# A nanobody against a DUF4258 protein, step by step

The starting design is a nanobody modelled with all three of its CDR loops against a DUF4258 domain-containing protein from Planctomycetota. Every structure and outcome here is a computational prediction, untested by experiment. Residues are numbered sequentially along each chain, not by an antibody scheme.

Target: MNLHDALIDWDEPDDENSNTGHIAEHGLTPDEVESALFDGDTTFDVSDSSGRPIAFGKTVTGRFIAIVFEVLNIADPLIVRPITAYEVSEPRK

Starting nanobody: QVQLVESGGGLVQAGGSLRLSCAASGRTSSLLIMAWFRQAPGKEREFVAAVFKTGLSAYADSVKGRFTISRDNAKNTVFLQMNSLKPEDTAVYYCAAETTLRGVTSEEDYDYWGQGTQVTVSS

Computed backbone of the complex, before any changes:
């Protein structure tokens, strides 16, 4: 027993082609992406174009976003790497 | 909410095979990871196998090569194919599902649990 949250693999912000840079191009921060990934109402699907998992969730700042990520390590610890993220329209109910 | 219902348990002789199924219903779109755990009498519940919505899988060392987890996302069903069964595989097997991205192998990682199905392997 230890941490229950996945570890998130973020590149240094100054690296070219960093994932932090990719999400910043969409006006998002690592904290916003993490808040949506760990939100209890977040849903998951598989991206049609890449086969990667994609999360749809709401950030603590109230934005509804899509997050494409990959799993770097499955177990002990679970490590995921966000690839890109962007704001999307929340589905109507 | 999500409901999980296991089936497929029973009595089998050592060396035999069983296939467990777990059907998920309710808000299944949030189920990224589904897993099997087991609990033998007098022991703590332990991780057996997990599968991501993408098909990516993990296994406890004690079952690698003998058990195969798989998932049918269209039917919201996860399966555990158990081959080369041993008396030490005797346990109640529980289906579990995770809606928050946490971990894989700890029971605290999972939000929803089935009622369990008994697997008994006789020598």

CDR1 lies along a target strand, with S29 making a backbone hydrogen bond to the target's F44. CDR2 covers a nonpolar patch formed by target residues V46, P53, V71 and I74. CDR3 hydrogen bonds to the backbone of the target's H4 and A6, sets L101 against its helical L37 and F38, and reaches its loop around D76. Every substitution is made in the nanobody, on the running best, which at first is this design.

1. What do S30->N/K53->R/T105->Y do together? S30 grazes the target's T42 to F44, K53 hydrogen bonds to the backbone of target F44 and leans on V46, and T105 hydrogen bonds to target D76. Predicted affinity decreases sharply, and the model cannot place the variant reliably. All three side chains grow, so crowding is possible, but none can be singled out.

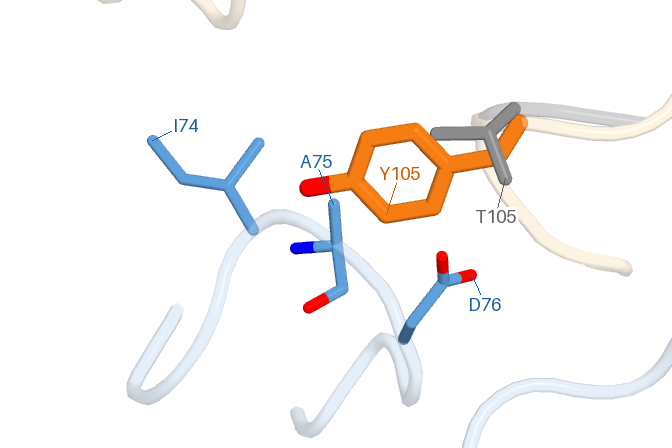
T105->Y, overlaid on the earlier pose, near target I74, A75 and D76, with the old side chain gray, the new one orange and target residues blue. Throughout, dashed lines are the polar contacts of just the one model drawn; some don't hold up in repeat predictions, and the text doesn't count them.

2. How does T54->L fare? In CDR2, T54 rests against the target's V46 and P53. The variant is a much poorer predicted binder, with no dependable docking position. Leucine is more hydrophobic but also longer, which suggests that this spot has room only for something compact.

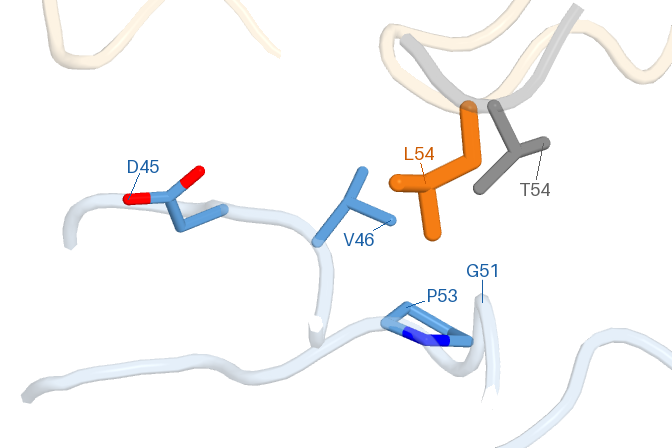
T54->L beside target D45, V46, G51 and P53.

3. What comes of S30->W/L101->M/V104->M? S30 is at the rim, L101 meets the target's L37 and F38, and V104 meets its I74, A75 and L78. By the model, this design is far less likely to bind, and its placement is uncertain. Flexible methionines may fit less snugly than the branched residues they replace, though the effects cannot be separated.

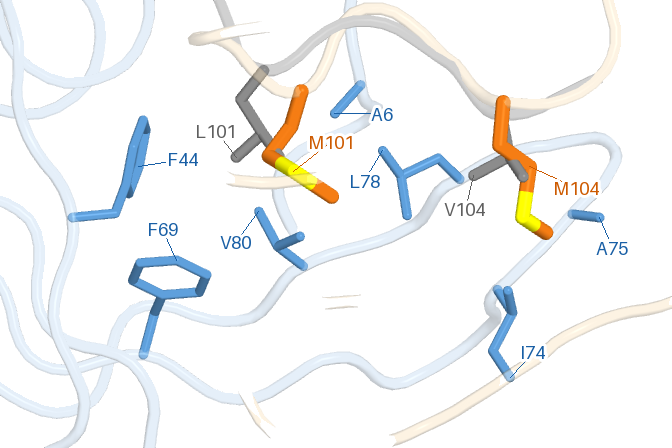
L101->M and V104->M, overlaid on the earlier pose, among target A6, F44, F69, I74, A75 and L78.

4. What happens with R102->L? R102 lies against the target's H4 and makes a backbone hydrogen bond with its A6. The substitution is predicted to be strongly deleterious, and no convincing complex forms in the model. Leucine could in principle make the same backbone bond, so arginine's long, polar side chain probably matters beside the target's N-terminal segment.

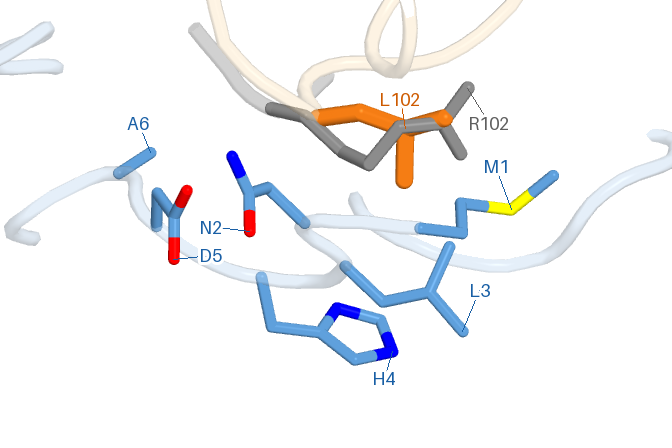
R102->L next to target residues M1 to A6.

5. How does the pair K53->R/L101->V compare? K53 touches the target's F44 backbone and V46, while L101 sits on its L37 and F38. Predicted affinity is much lower, and the binding geometry is unresolved. Valine may fall short of the helix, or arginine may fit badly along the strand.

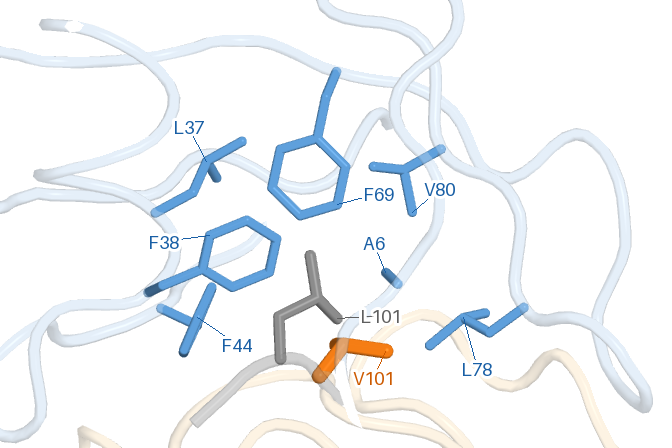
L101->V, overlaid on the earlier pose, near target A6, L37, F38 and F44.

6. What is the effect of L32->I/R102->W? L32 contacts the target's F44, and R102 its H4 and A6. This is a poorer predicted binder, without a trustworthy pose. The loss is smaller than with leucine at 102, perhaps because a flat ring suits the neighboring histidine better, but the change at 32 clouds the comparison.

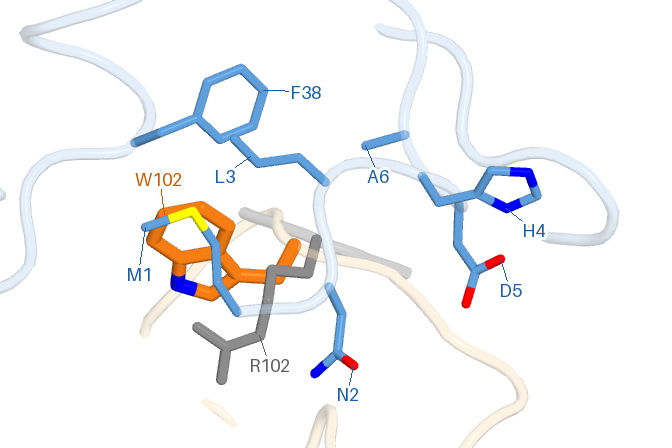
R102->W beside target residues M1 to A6 and F38.

7. What about R102->Y alone? The arginine it replaces lies along target H4 and bonds to the A6 backbone. Predicted affinity decreases. Tyrosine keeps both interactions and adds a backbone bond with target D5. In CDR2, F52 trades target L78 for F69, and K53 leaves target V46. These shifts do not clearly explain the loss, but every replacement tried at 102 removes a positive charge, which this acidic target may favor.

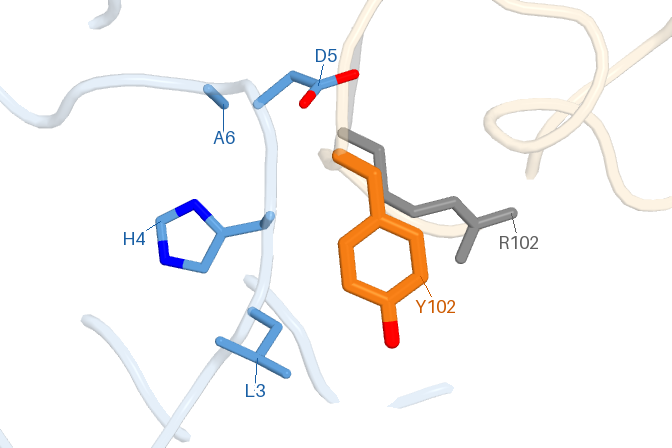
R102->Y with target L3, H4, D5 and A6.

8. Where does R27->L/A58->I/D109->G lead? R27 brushes the target's D41, A58 touches its I74, and D109 just reaches its H4. The model rates the variant far less likely to bind and finds no settled position for it. Losing arginine near an aspartate, or loosening CDR3 with glycine, could be responsible, as could the branched residue at 58. The starting design remains the running best.

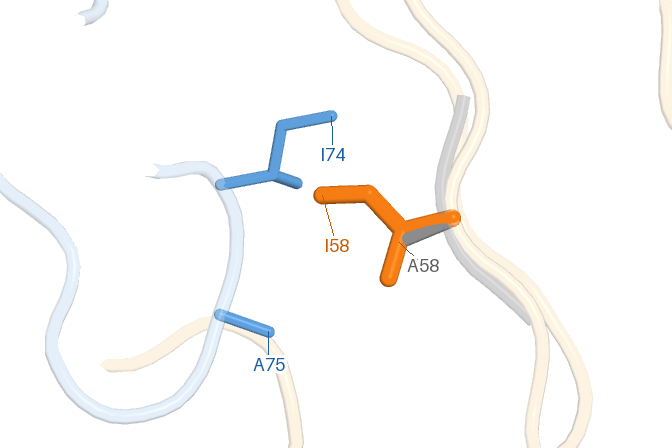
A58->I, overlaid on the earlier pose, beside target I74 and A75.

9. What does L32->F do? Of the target's residues, L32 contacts only F44. Predicted affinity increases greatly. The phenylalanine keeps F44 and extends to target P53, F69 and V71, so the ring appears to fill a hydrophobic hollow that leucine leaves partly empty. This variant becomes the running best.

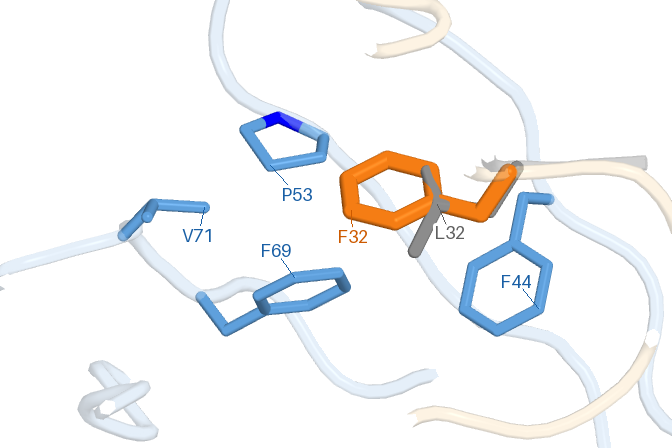
L32->F among target F44, P53, F69 and V71.

10. How does K53->L fare on this background? K53 hydrogen bonds to the backbone of target F44 and lies against F44 and V46. The result is a much poorer predicted binder. Leucine touches target F44, D45 and V46 but cannot make the lysine's hydrogen bond. CDR3 gains contacts with target L78 and D5, while CDR1 loses ground: S29 leaves T43, S30 loses a hydrogen bond to T42, and F32 leaves V71. That loosening of CDR1 may account for the drop.

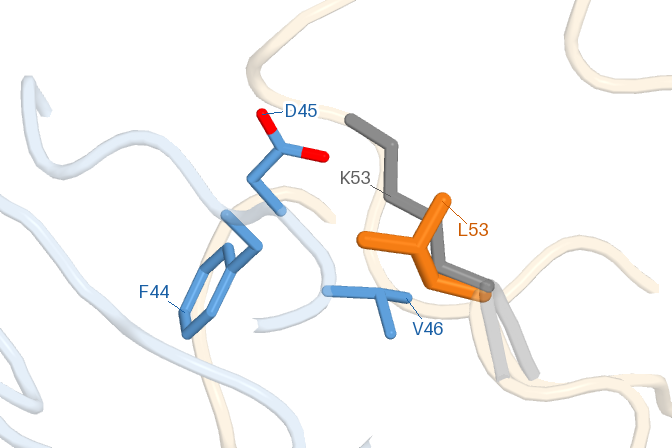
K53->L against target F44, D45 and V46.

11. What follows from F32->W/L101->Y/G103->W? F32 occupies the target's hollow, L101 now contacts target L37, F38 and F44 and bonds to the A6 backbone, and G103 skims target H4 and L78. The combination is predicted to be highly deleterious, leaving the pose in doubt. Three enlarged side chains may simply overfill the center of the interface.

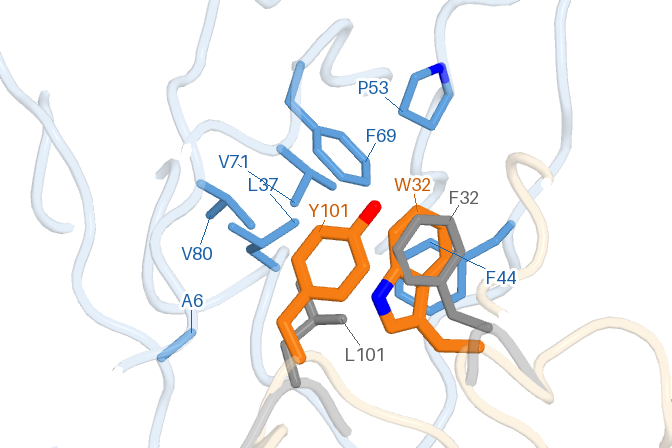
L101->Y and F32->W, overlaid on the earlier pose, among target A6, L37, F44, P53, F69 and V71.

12. How does R27->K/F32->I/L101->M turn out? In the running best, R27 forms a salt bridge with target D41 and a hydrogen bond to the G40 backbone, while F32 and L101 both contact target F44. Predicted affinity falls steeply, and the model cannot settle on an arrangement. Given step 9, removing the ring at 32 is a reasonable suspect, although the other substitutions may contribute.

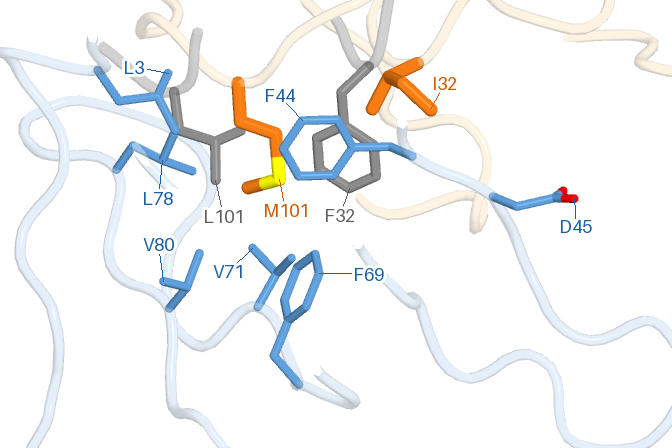
L101->M and F32->I near target F44, F69, V71 and L78.

13. What changes with F52->M/L56->I? Both old residues contact the target's V71 and I74, and F52 also reaches its L78. Predicted affinity is lower. M52 gives up L78, I56 gives up V71, and K53 slips off target V46, although A58 picks up target I74 and L101 picks up L78. CDR2 seems to cover its nonpolar patch less well with this pairing.

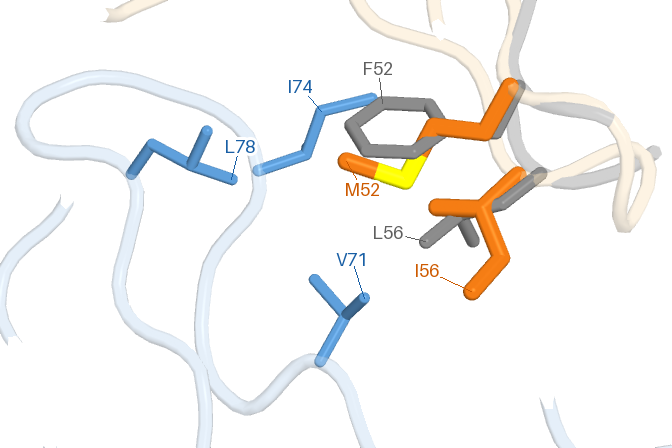
F52->M and L56->I with target V71, I74 and L78.

14. What happens when F52->L/K53->L are made together? F52 sits on the target's V71, I74 and L78, and K53 on its F44 and V46, with a hydrogen bond to the F44 backbone. The pair gives a better predicted binder and becomes the running best. L52 retains V71 and I74, and L53 spans F44 to V46. A58 gains target I74, and G103 and D109 hydrogen bond to target H4, while R102 loses its bond to A6. Since K53->L alone is strongly deleterious in the model, its effect depends on its neighbor. Perhaps the smaller residue at 52 lets the loop settle differently.

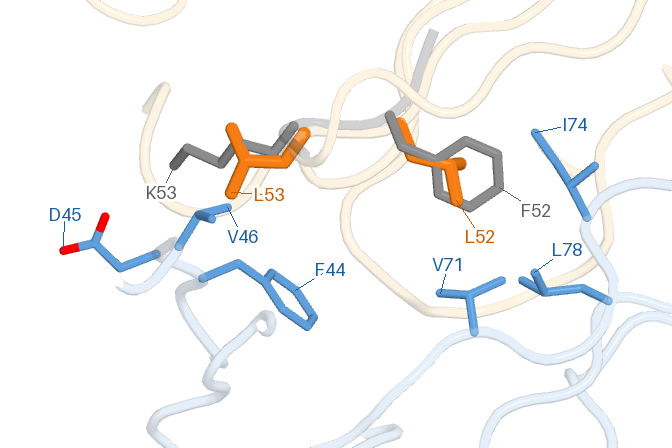
K53->L and F52->L with target F44, D45, V46, V71, I74 and L78.

15. What do L31->I/A58->Y/E108->L bring? L31 has no consistent contact with the target, A58 touches its I74, and E108 lies against its H4. Predicted affinity increases, and all three are carried forward. Y58 covers target I74 and A75, L108 stays on H4, and I31 brushes F44. Meanwhile, S30 loses its bond to target T42, L52 leaves I74, and L56 leaves V71. The tyrosine's broader surface may help, as may removing a negative charge near an acidic target, but neither is tested alone.

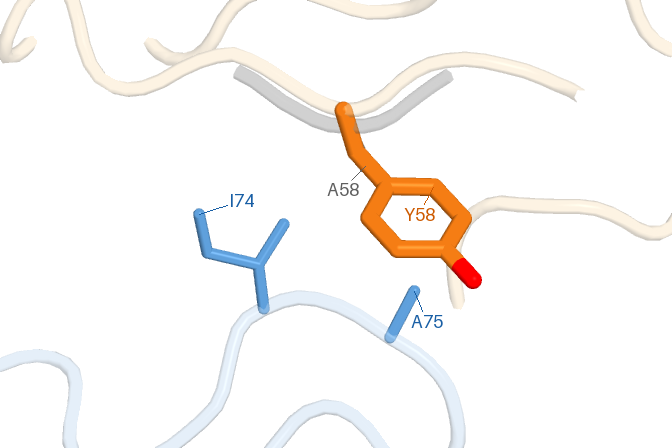
A58->Y beside target I74 and A75.

16. Does S30->G make a difference? S30 only skims the target's T42, T43 and F44. The substitution is predicted to be neutral, so the running best stands. Glycine skims the same residues, and R27 gains contact with target D41 and a hydrogen bond to the T42 backbone. The serine side chain seems to contribute little here.

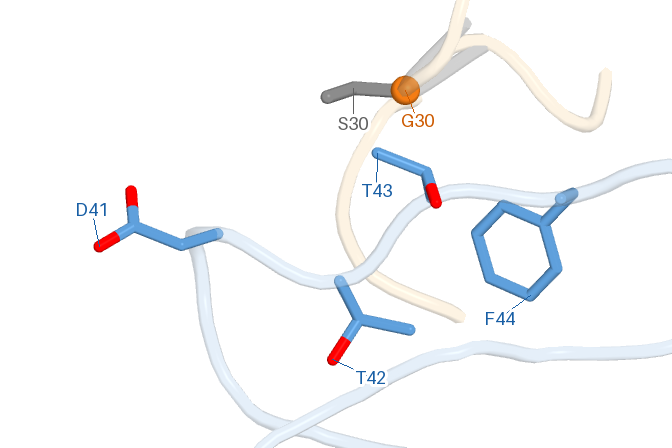
S30->G alongside target D41 to F44.

17. And what of S30->W? The starting point is the same serine, lightly touching target T42 to F44. Predicted affinity is essentially unchanged, and serine stays. Tryptophan brushes a longer stretch of the target, G40 to F44, and L52 regains target I74. With both the smallest and largest residues tolerated, position 30 probably faces mostly solvent.

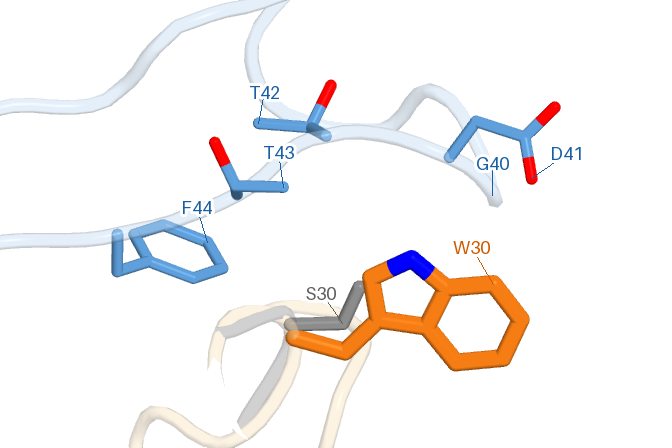
S30->W alongside target G40 to F44.

18. How does L101->F/T105->K perform? L101 nestles against the target's L37, F38 and F44 and bonds to its A6 backbone, while T105 touches and hydrogen bonds to target D76. By the model, the variant is much less likely to bind, and its pose is unreliable. The ring may be too bulky for the leucine's site. Lysine could pair with D76, but may lack the geometry of threonine's short-range bond.

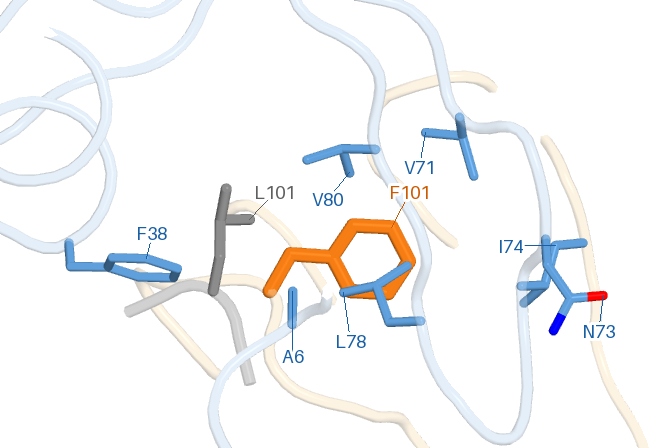
L101->F, overlaid on the earlier pose, near target A6, F38, V71, I74 and L78.

19. What does L53->V change? L53 stretches across the target's F44, D45 and V46. Predicted affinity stays about level, and leucine is retained. Valine holds on to V46 alone, and F32 loses target P53. In this background, a smaller nonpolar contact apparently suffices at 53.

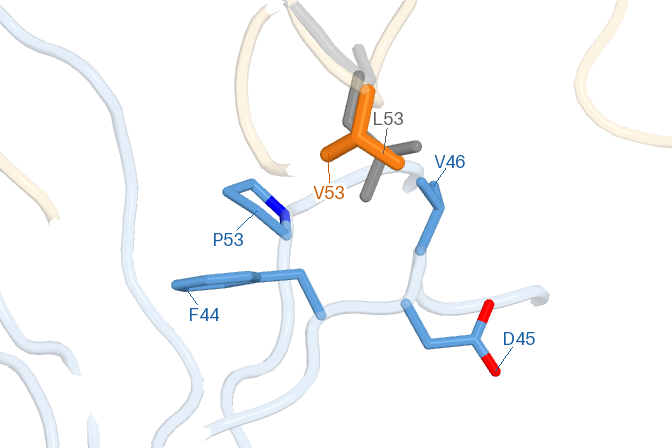
L53->V with target F44, D45, V46 and P53.

The best design overall comes from step 15 and carries L31->I/L32->F/F52->L/K53->L/A58->Y/E108->L. It is a far better predicted binder than the start, and the model is confident about its interface.

Final nanobody: QVQLVESGGGLVQAGGSLRLSCAASGRTSSIFIMAWFRQAPGKEREFVAAVLLTGLSYYADSVKGRFTISRDNAKNTVFLQMNSLKPEDTAVYYCAAETTLRGVTSELDYDYWGQGTQVTVSS

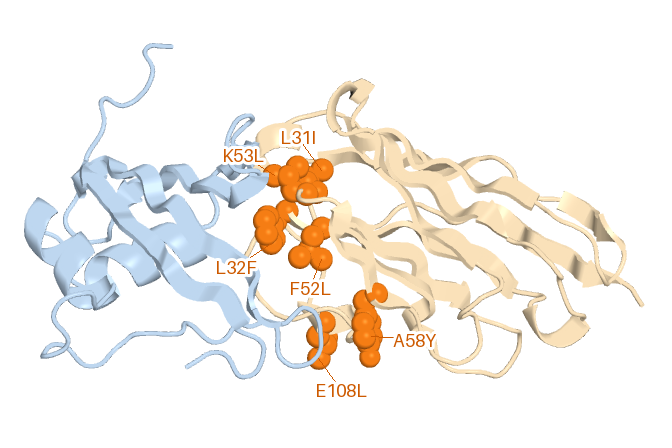
The final complex, with the target pale blue, the nanobody pale orange and the side chains that differ from the start as orange spheres.

For this target, the predictions favor well-fitted hydrophobic side chains framed by backbone hydrogen bonds. The clearest preference is for phenylalanine at nanobody position 32, against the target's F44, P53 and F69. In CDR2, they favor leucine at 52 paired with leucine or valine at 53, a compact threonine at 54, and leucine at 56. Tyrosine at 58, over target I74 and A75, is favored as part of a group with I31 and L108.

Backbone bonds tie nanobody S29 to target F44 and residues 101 to 103 to target H4 and A6. Arginine is the preferred side chain at 102. L101 on the target's helix, and G103, V104 and T105 beyond it, are best kept: every variant that alters them is a much poorer predicted binder, though always with other substitutions present. Position 30 is tolerant, and the nanobody's D109 remains close to the like-charged target D76, a possible repulsion.

The predictions argue against leucine at 54, leucine or aromatic residues at 102, enlarging several central side chains at once, and putting leucine at 53 while 52 is still phenylalanine.